# Minibinder variants against an XRE family transcriptional regulator

The target was an XRE family transcriptional regulator from Pseudomonadota, possibly a single domain of it.

Target sequence: MPAPPPSPALQHQFGTRIRELRVAMGMSQEAFADRCGFARTYMSRIETGGANPSINAIKVLADALGVSISALFEGM

Starting binder sequence: MSEEEAEEAAEMEAELAGMTEEERRRKVRRGMNLNLEIVRQLKASGKASPEEIQRAIDAAKSVLRFYKQVGLVDPELARELLRRIRAVQ

Backbone model:
Amino acid sequence: MPAPPPSPALQHQFGTRIRELRVAMGMSQEAFADRCGFARTYMSRIETGGANPSINAIKVLADALGVSISALFEGM
Amino acid sequence: MSEEEAEEAAEMEAELAGMTEEERRRKVRRGMNLNLEIVRQLKASGKASPEEIQRAIDAAKSVLRFYKQVGLVDPELARELLRRIRAVQ
Repeated sequence: MPAPPPSPALQHQFGTRIRELRVAMGMSQEAFADRCGFARTYMSRIETGGANPSINAIKVLADALGVSISALFEGM
Repeated sequence: MSEEEAEEAAEMEAELAGMTEEERRRKVRRGMNLNLEIVRQLKASGKASPEEIQRAIDAAKSVLRFYKQVGLVDPELARELLRRIRAVQ
């Protein structure tokens, strides 16, 4: 049975966290999407809170940002 | 396939619409090259911890797993990319 989707507020908070970490490493959204193997539109939706990424996508994000998965959810 | 995975695959297909197979392969190789170059740069710096280097290697592996999930690689390309990840370990 699939877990319920996160609330829109949580998705927005997560997307903001991803964007902040990406900007801190100095990488454009397009280059970061390419590194992660994501569609660029999907990357934009993640950062704006319009997407609920899969577990594999979250792992890719964490690895590309150089943080643990738990660090992505700090303060949440 | 989960709902999230189906959405991810659909987004990739929409972005790749109009690309030839060769263009798709070039995109996949370019994305992997970005990840492998990070591993090489960390190793060459002499300043990266073993943990930082391992995380960069894991990032490359996670990208390959995602390429497989969204259907961007056939078995031959997947084996090529795995060999390249192993070569930087």

Binding was never measured, and all structures and outcomes described here are computed predictions.

## Binder helices 2 and 3

With Leu34→Val in binder helix 2, the predicted interface was better than that of the starting design. Leucine had rested against target Asp34, whereas the shorter, branched valine lay against target Arg35. Contacts also shifted in the other two helices, so the gain may not have been purely local. This mutant became the working design.

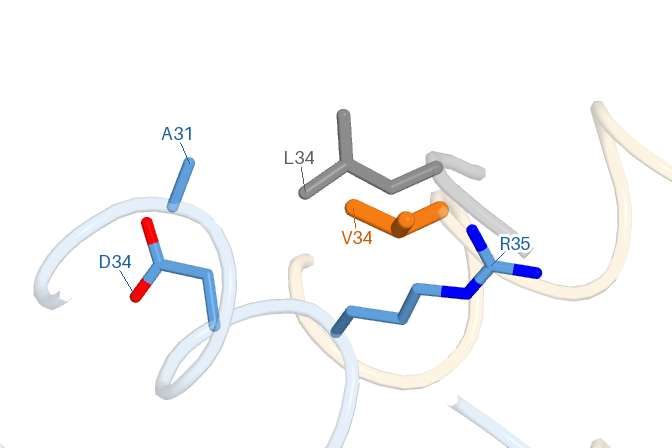
Leu34→Val near target Ala31, Asp34 and Arg35, with the old side chain gray, the new one orange and target residues blue. Dashes in these pictures mark polar contacts in a single prediction; the text counts only contacts that most of the models share.

When Arg65→Glu + Gln69→Leu was introduced in helix 3, the modelled complex was much weaker. Glu65 lost the arginine's contact with target Asn56. Leu69 still touched Asn56 but could not replace the glutamine's hydrogen bonds to it and to target Ser54. This polar patch probably needed polar partners, although the two substitutions were not tested separately.

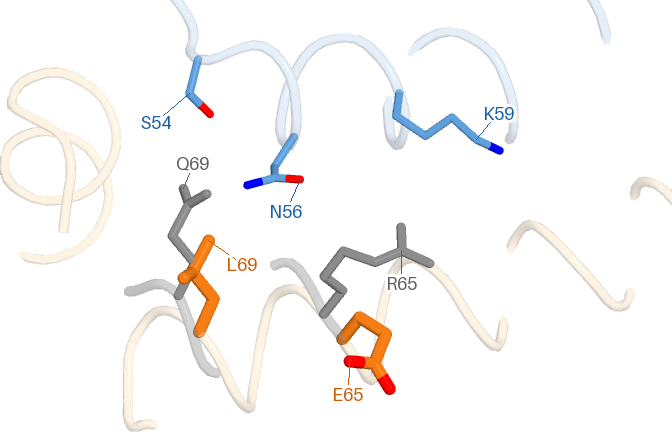
Arg65→Glu + Gln69→Leu near target Ser54, Asn56 and Lys59.

Upon Phe66→Tyr in helix 3, the complex was predicted to form far less readily. Both rings sat against target Phe38, Ala57 and Val60, a nonpolar patch that may have accommodated the added hydroxyl poorly. Nearby, binder Arg65 lost contact with target Asn56, and binder Gln69 lost its hydrogen bond to target Ser54. Phenylalanine was retained.

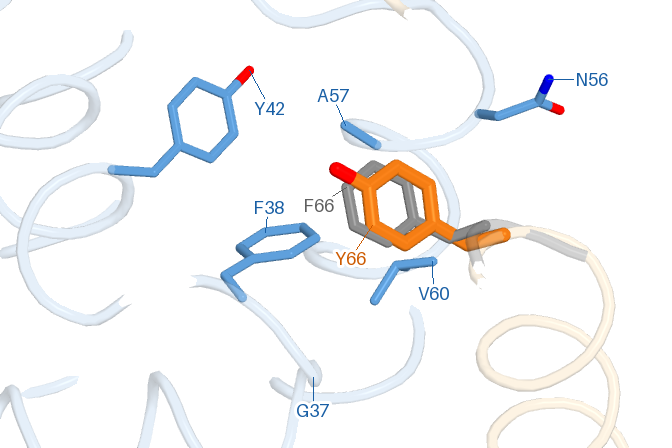
Phe66→Tyr among target Phe38, Tyr42, Ala57 and Val60.

## The acidic face of binder helix 1

Following Glu8→Asp, the complex showed greatly improved predicted binding. Aspartate gave up the glutamate's packing against target Tyr42 but kept the hydrogen bonds to Tyr42 and to the side chain and backbone of target Ser54. Binder Met12 and Phe66 now reached Tyr42, while binder Glu4 left target Asn52. Being one methylene shorter, aspartate may have made the same bonds at a lower cost in flexibility. Asp8 joined the working design.

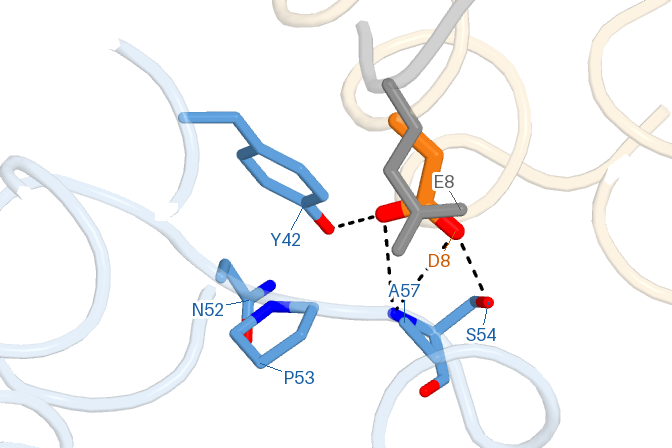
Glu8→Asp near target Tyr42, Asn52 and Ser54.

The computed interface for Glu11→Pro was far worse than that of the working design. Glutamate had lain against target Tyr42 and Arg45 and formed a salt bridge with the arginine, whereas proline kept only the tyrosine contact. Lacking a backbone amide hydrogen, proline probably also destabilized helix 1.

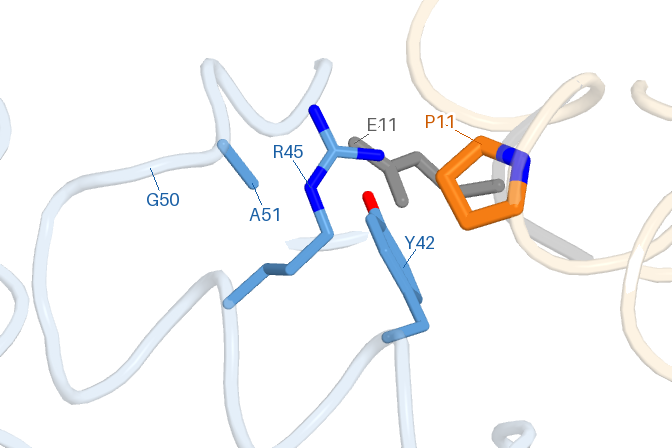
Glu11→Pro beside target Tyr42 and Arg45.

When Glu11→Ala was introduced, the predicted complex was weaker. Alanine also touched only target Tyr42, and a new hydrogen bond from binder Glu15 to target Thr41 did not make up the difference. Because alanine suits helices, the loss pointed to the missing interaction with target Arg45. Glu11 stayed.

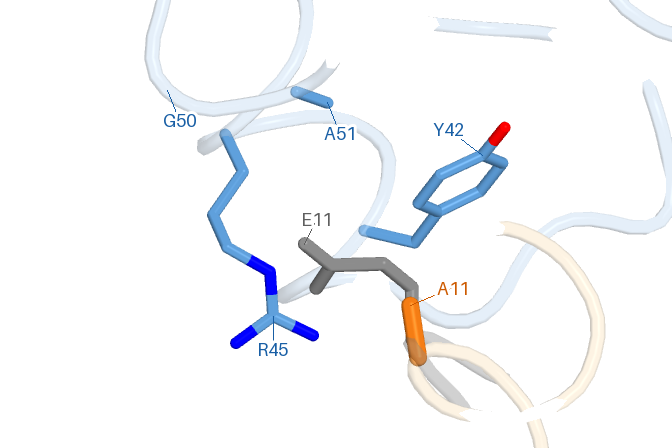
Glu11→Ala beside target Tyr42 and Arg45.

Upon Glu7→Asn, the complex was expected to form about as readily as before. In the working design, Glu7 only grazed target Asn52, and asparagine made no lasting contact, so there was apparently little to lose. The substitution was not carried forward.

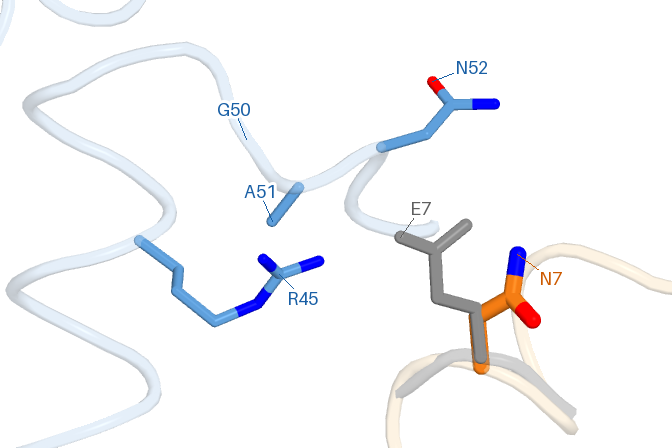
Glu7→Asn near target Arg45 and Asn52.

## Packing positions and their surroundings

Following Glu15→Lys + Phe66→Val, predicted binding was severely impaired. In helix 1, Glu15 had touched target Ala39 and hydrogen-bonded to the backbone of target Arg40 and Thr41. In helix 3, Phe66 had covered target Phe38, Tyr42, Ala57 and Val60. The mutant could not be placed reliably on the target, so its contacts were unknown. Either the reversed charge or the smaller nonpolar side chain could have been responsible.

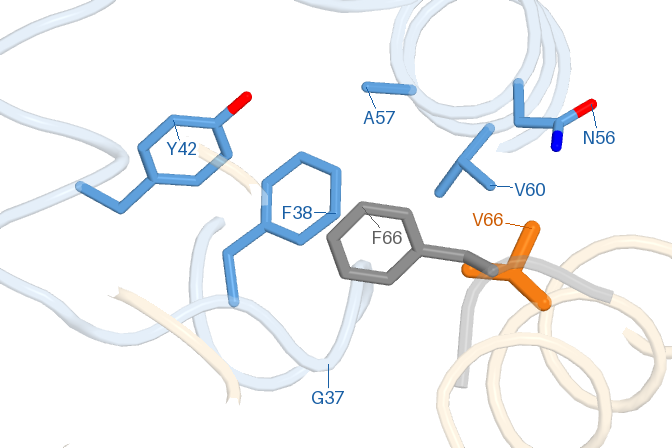
Phe66→Val with target Phe38, Tyr42, Ala57 and Val60.

The modelled interface for Ala14→Glu + Val34→Asp was much worse than that of the working design. Binder position 14 in helix 1, previously without a steady partner, gained a salt bridge to target Arg45. Binder position 34 lost its contact with target Arg35, and binder Met12 and Phe66 both left target Tyr42. A carboxylate near the target's own Asp34 may have been unfavorable, but neither substitution was isolated.

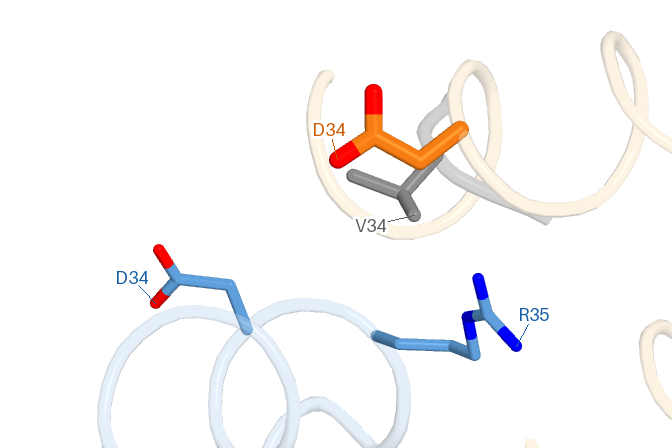
Binder Val34→Asp near target Asp34 and Arg35.

When Ser62→Phe was introduced in helix 3, the computed complex was far weaker. Serine had fitted against target Val60 and hydrogen-bonded to target Asp63. Phenylalanine lost both interactions and leaned on target Lys59 instead, suggesting that the site suited a small hydrogen-bond donor.

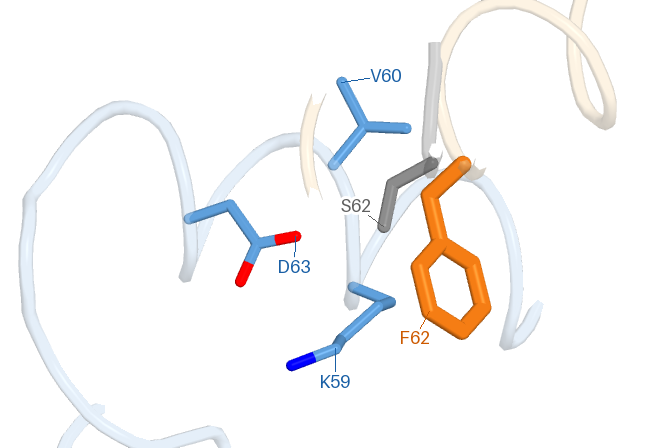
Ser62→Phe beside target Lys59, Val60 and Asp63.

Upon Arg65→Tyr, the complex was predicted to form much less readily. Tyrosine touched target Asn56 just as arginine had, but binder Ser62 parted from target Val60, binder Phe66 left target Tyr42, and binder Gln69 lost its hydrogen bond to target Ser54. The rigid ring may have disturbed the seating of helix 3.

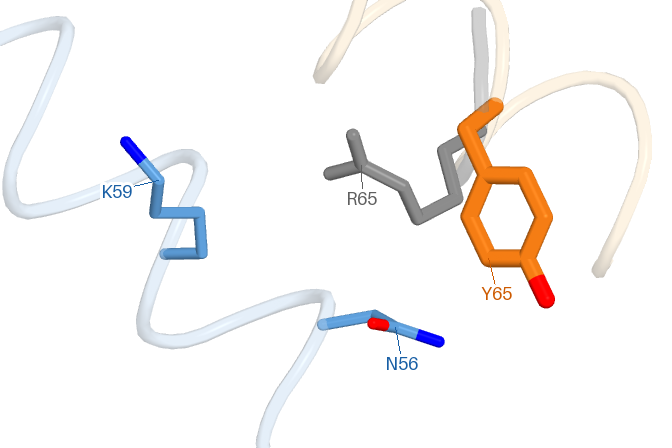
Arg65→Tyr beside target Asn56 and Lys59.

Following Gly31→Thr + Val34→Leu in helix 2, the complex showed improved predicted binding. Glycine had only brushed target Asp34, whereas threonine hydrogen-bonded to that residue's backbone and rested on target Gly37. The restored leucine exchanged valine's contact with target Arg35 for one with target Asp34. Since valine had earlier outranked leucine, threonine was the likelier source of the gain, though it was never tested alone. Both substitutions entered the working design.

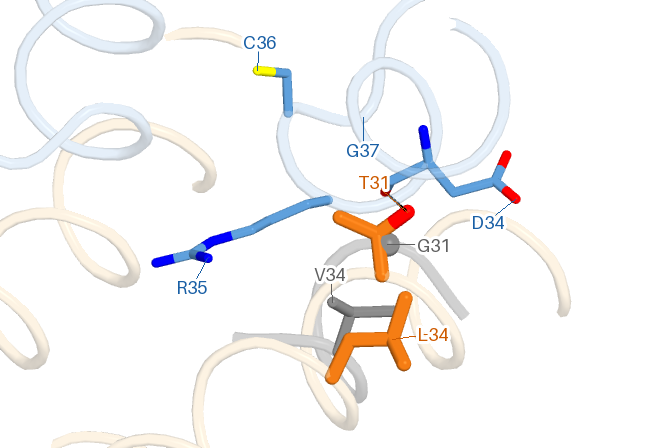
Gly31→Thr + Val34→Leu near target Asp34, Arg35 and Gly37.

## Binder helix 1 and the interface rim

The predicted interface for Glu11→Ala was worse than that of the updated working design. As before, alanine kept the contact with target Tyr42 but lost the packing and salt bridge with target Arg45. No other contacts changed, which strengthened the case that this charge pair mattered.

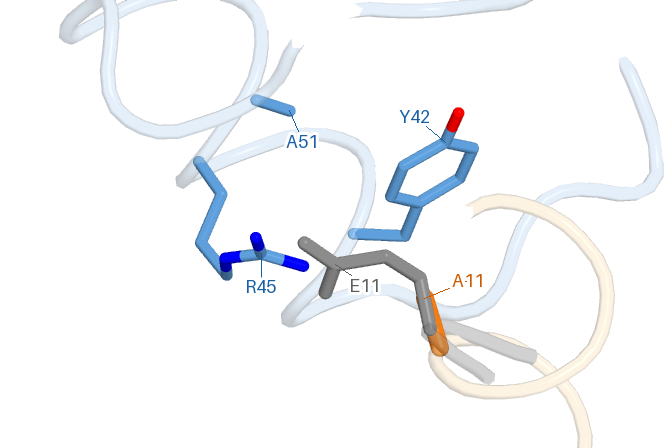
Glu11→Ala with target Tyr42, Arg45 and Ala51.

When Glu11→Arg + Arg55→Asp was introduced, the modelled complex was much weaker. Arg11 still touched target Tyr42 and gained a hydrogen bond to the backbone of target Gly50, but it put a positive charge beside target Arg45. In helix 3, Arg55 had scarcely reached target Gly66, and aspartate found no stable partner. Trading a salt bridge for repulsion was a plausible cause, though Asp55 may have contributed.

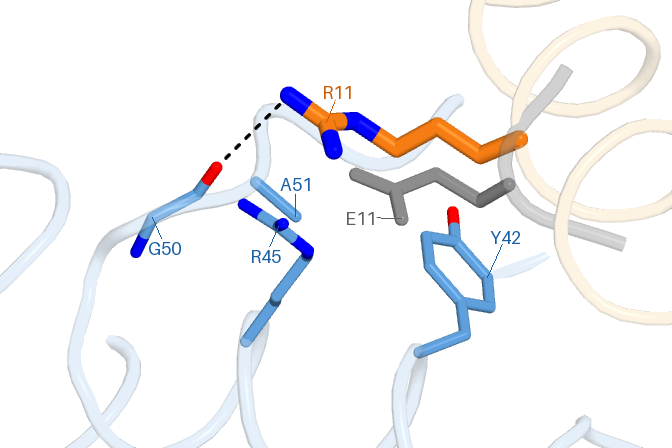
Glu11→Arg near target Tyr42, Arg45 and Gly50.

Upon Glu5→Leu + Val63→Gln, the complex was expected to form far less readily. Position 5 in helix 1 remained marginal, near target Ser54. In helix 3, valine had lightly touched target Arg35, Cys36 and Val60, while glutamine hydrogen-bonded to the backbone of target Cys36 and Gly37. These contacts did not explain the loss, although burying a larger polar group may have cost more than its bonds returned.

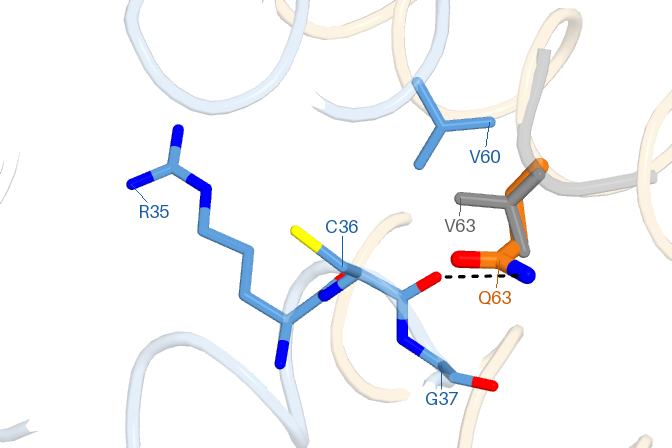
Val63→Gln among target Arg35, Cys36, Gly37 and Val60.

Following Ala6→Glu, predicted binding was essentially unchanged. Neither side chain at this helix 1 position held a contact with the target, so the added charge probably faced solvent. The working design kept alanine.

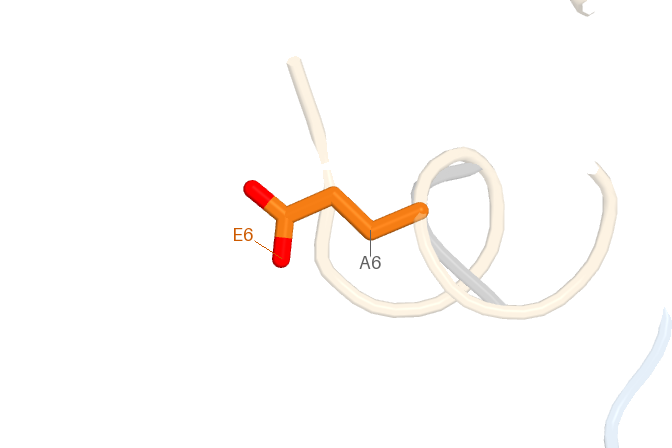
Ala6→Glu, with no target residue close enough to be drawn.

The computed interface for Asp8→Glu + Glu11→Ala was worse than that of the working design. Glu8 preserved the hydrogen bonds to target Tyr42 and Ser54, while Ala11 again lost the salt bridge to target Arg45. Elsewhere, binder Met12 left target Ala39, binder Thr31 left target Gly37, and binder Lys27 approached the like-charged target Arg40. Ala11 alone had already been unfavorable, so the share due to Glu8 was unclear. Neither was kept.

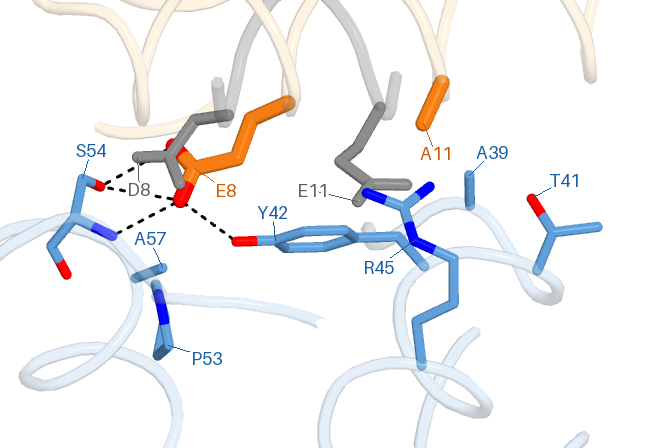
Asp8→Glu + Glu11→Ala near target Tyr42, Arg45 and Ser54.

## The interface as a whole

The best design overall carried Glu8→Asp + Gly31→Thr, with position 34 back at its original leucine. Its interface was confidently predicted and ranked far above that of the starting design.

Final binder sequence: MSEEEAEDAAEMEAELAGMTEEERRRKVRRTMNLNLEIVRQLKASGKASPEEIQRAIDAAKSVLRFYKQVGLVDPELARELLRRIRAVQ

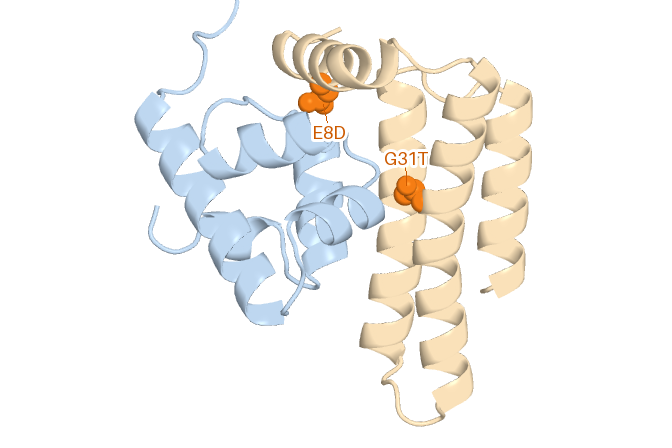
The final complex, with the target pale blue, the binder pale orange and the changed side chains, Asp8 and Thr31, as orange spheres.

The predictions favored an acidic face on binder helix 1: a short Asp8 bonding to target Tyr42 and Ser54, Glu11 pairing with target Arg45, and Glu15 meeting the backbone of target Arg40 and Thr41. On helix 2, they favored Thr31 against the target backbone, together with a nonpolar residue at position 34. On helix 3, they favored Phe66 over target Phe38, Ala57 and Val60, flanked by a small Ser62 bonding to target Asp63 and by flexible, polar Arg65 and Gln69 at target Asn56. Binder positions 6 and 7 tolerated the substitutions tried.

The clearest things to avoid were removing the acid at binder position 11, especially for proline, placing aromatic rings at 62 or 65, and adding a hydroxyl to Phe66. Mutants with lysine at 15, aspartate at 34, glutamine at 63, valine at 66 or leucine at 69 also had poor predicted binding, but each carried a second substitution. An extra hydrogen bond or salt bridge did not by itself ensure a better predicted interface.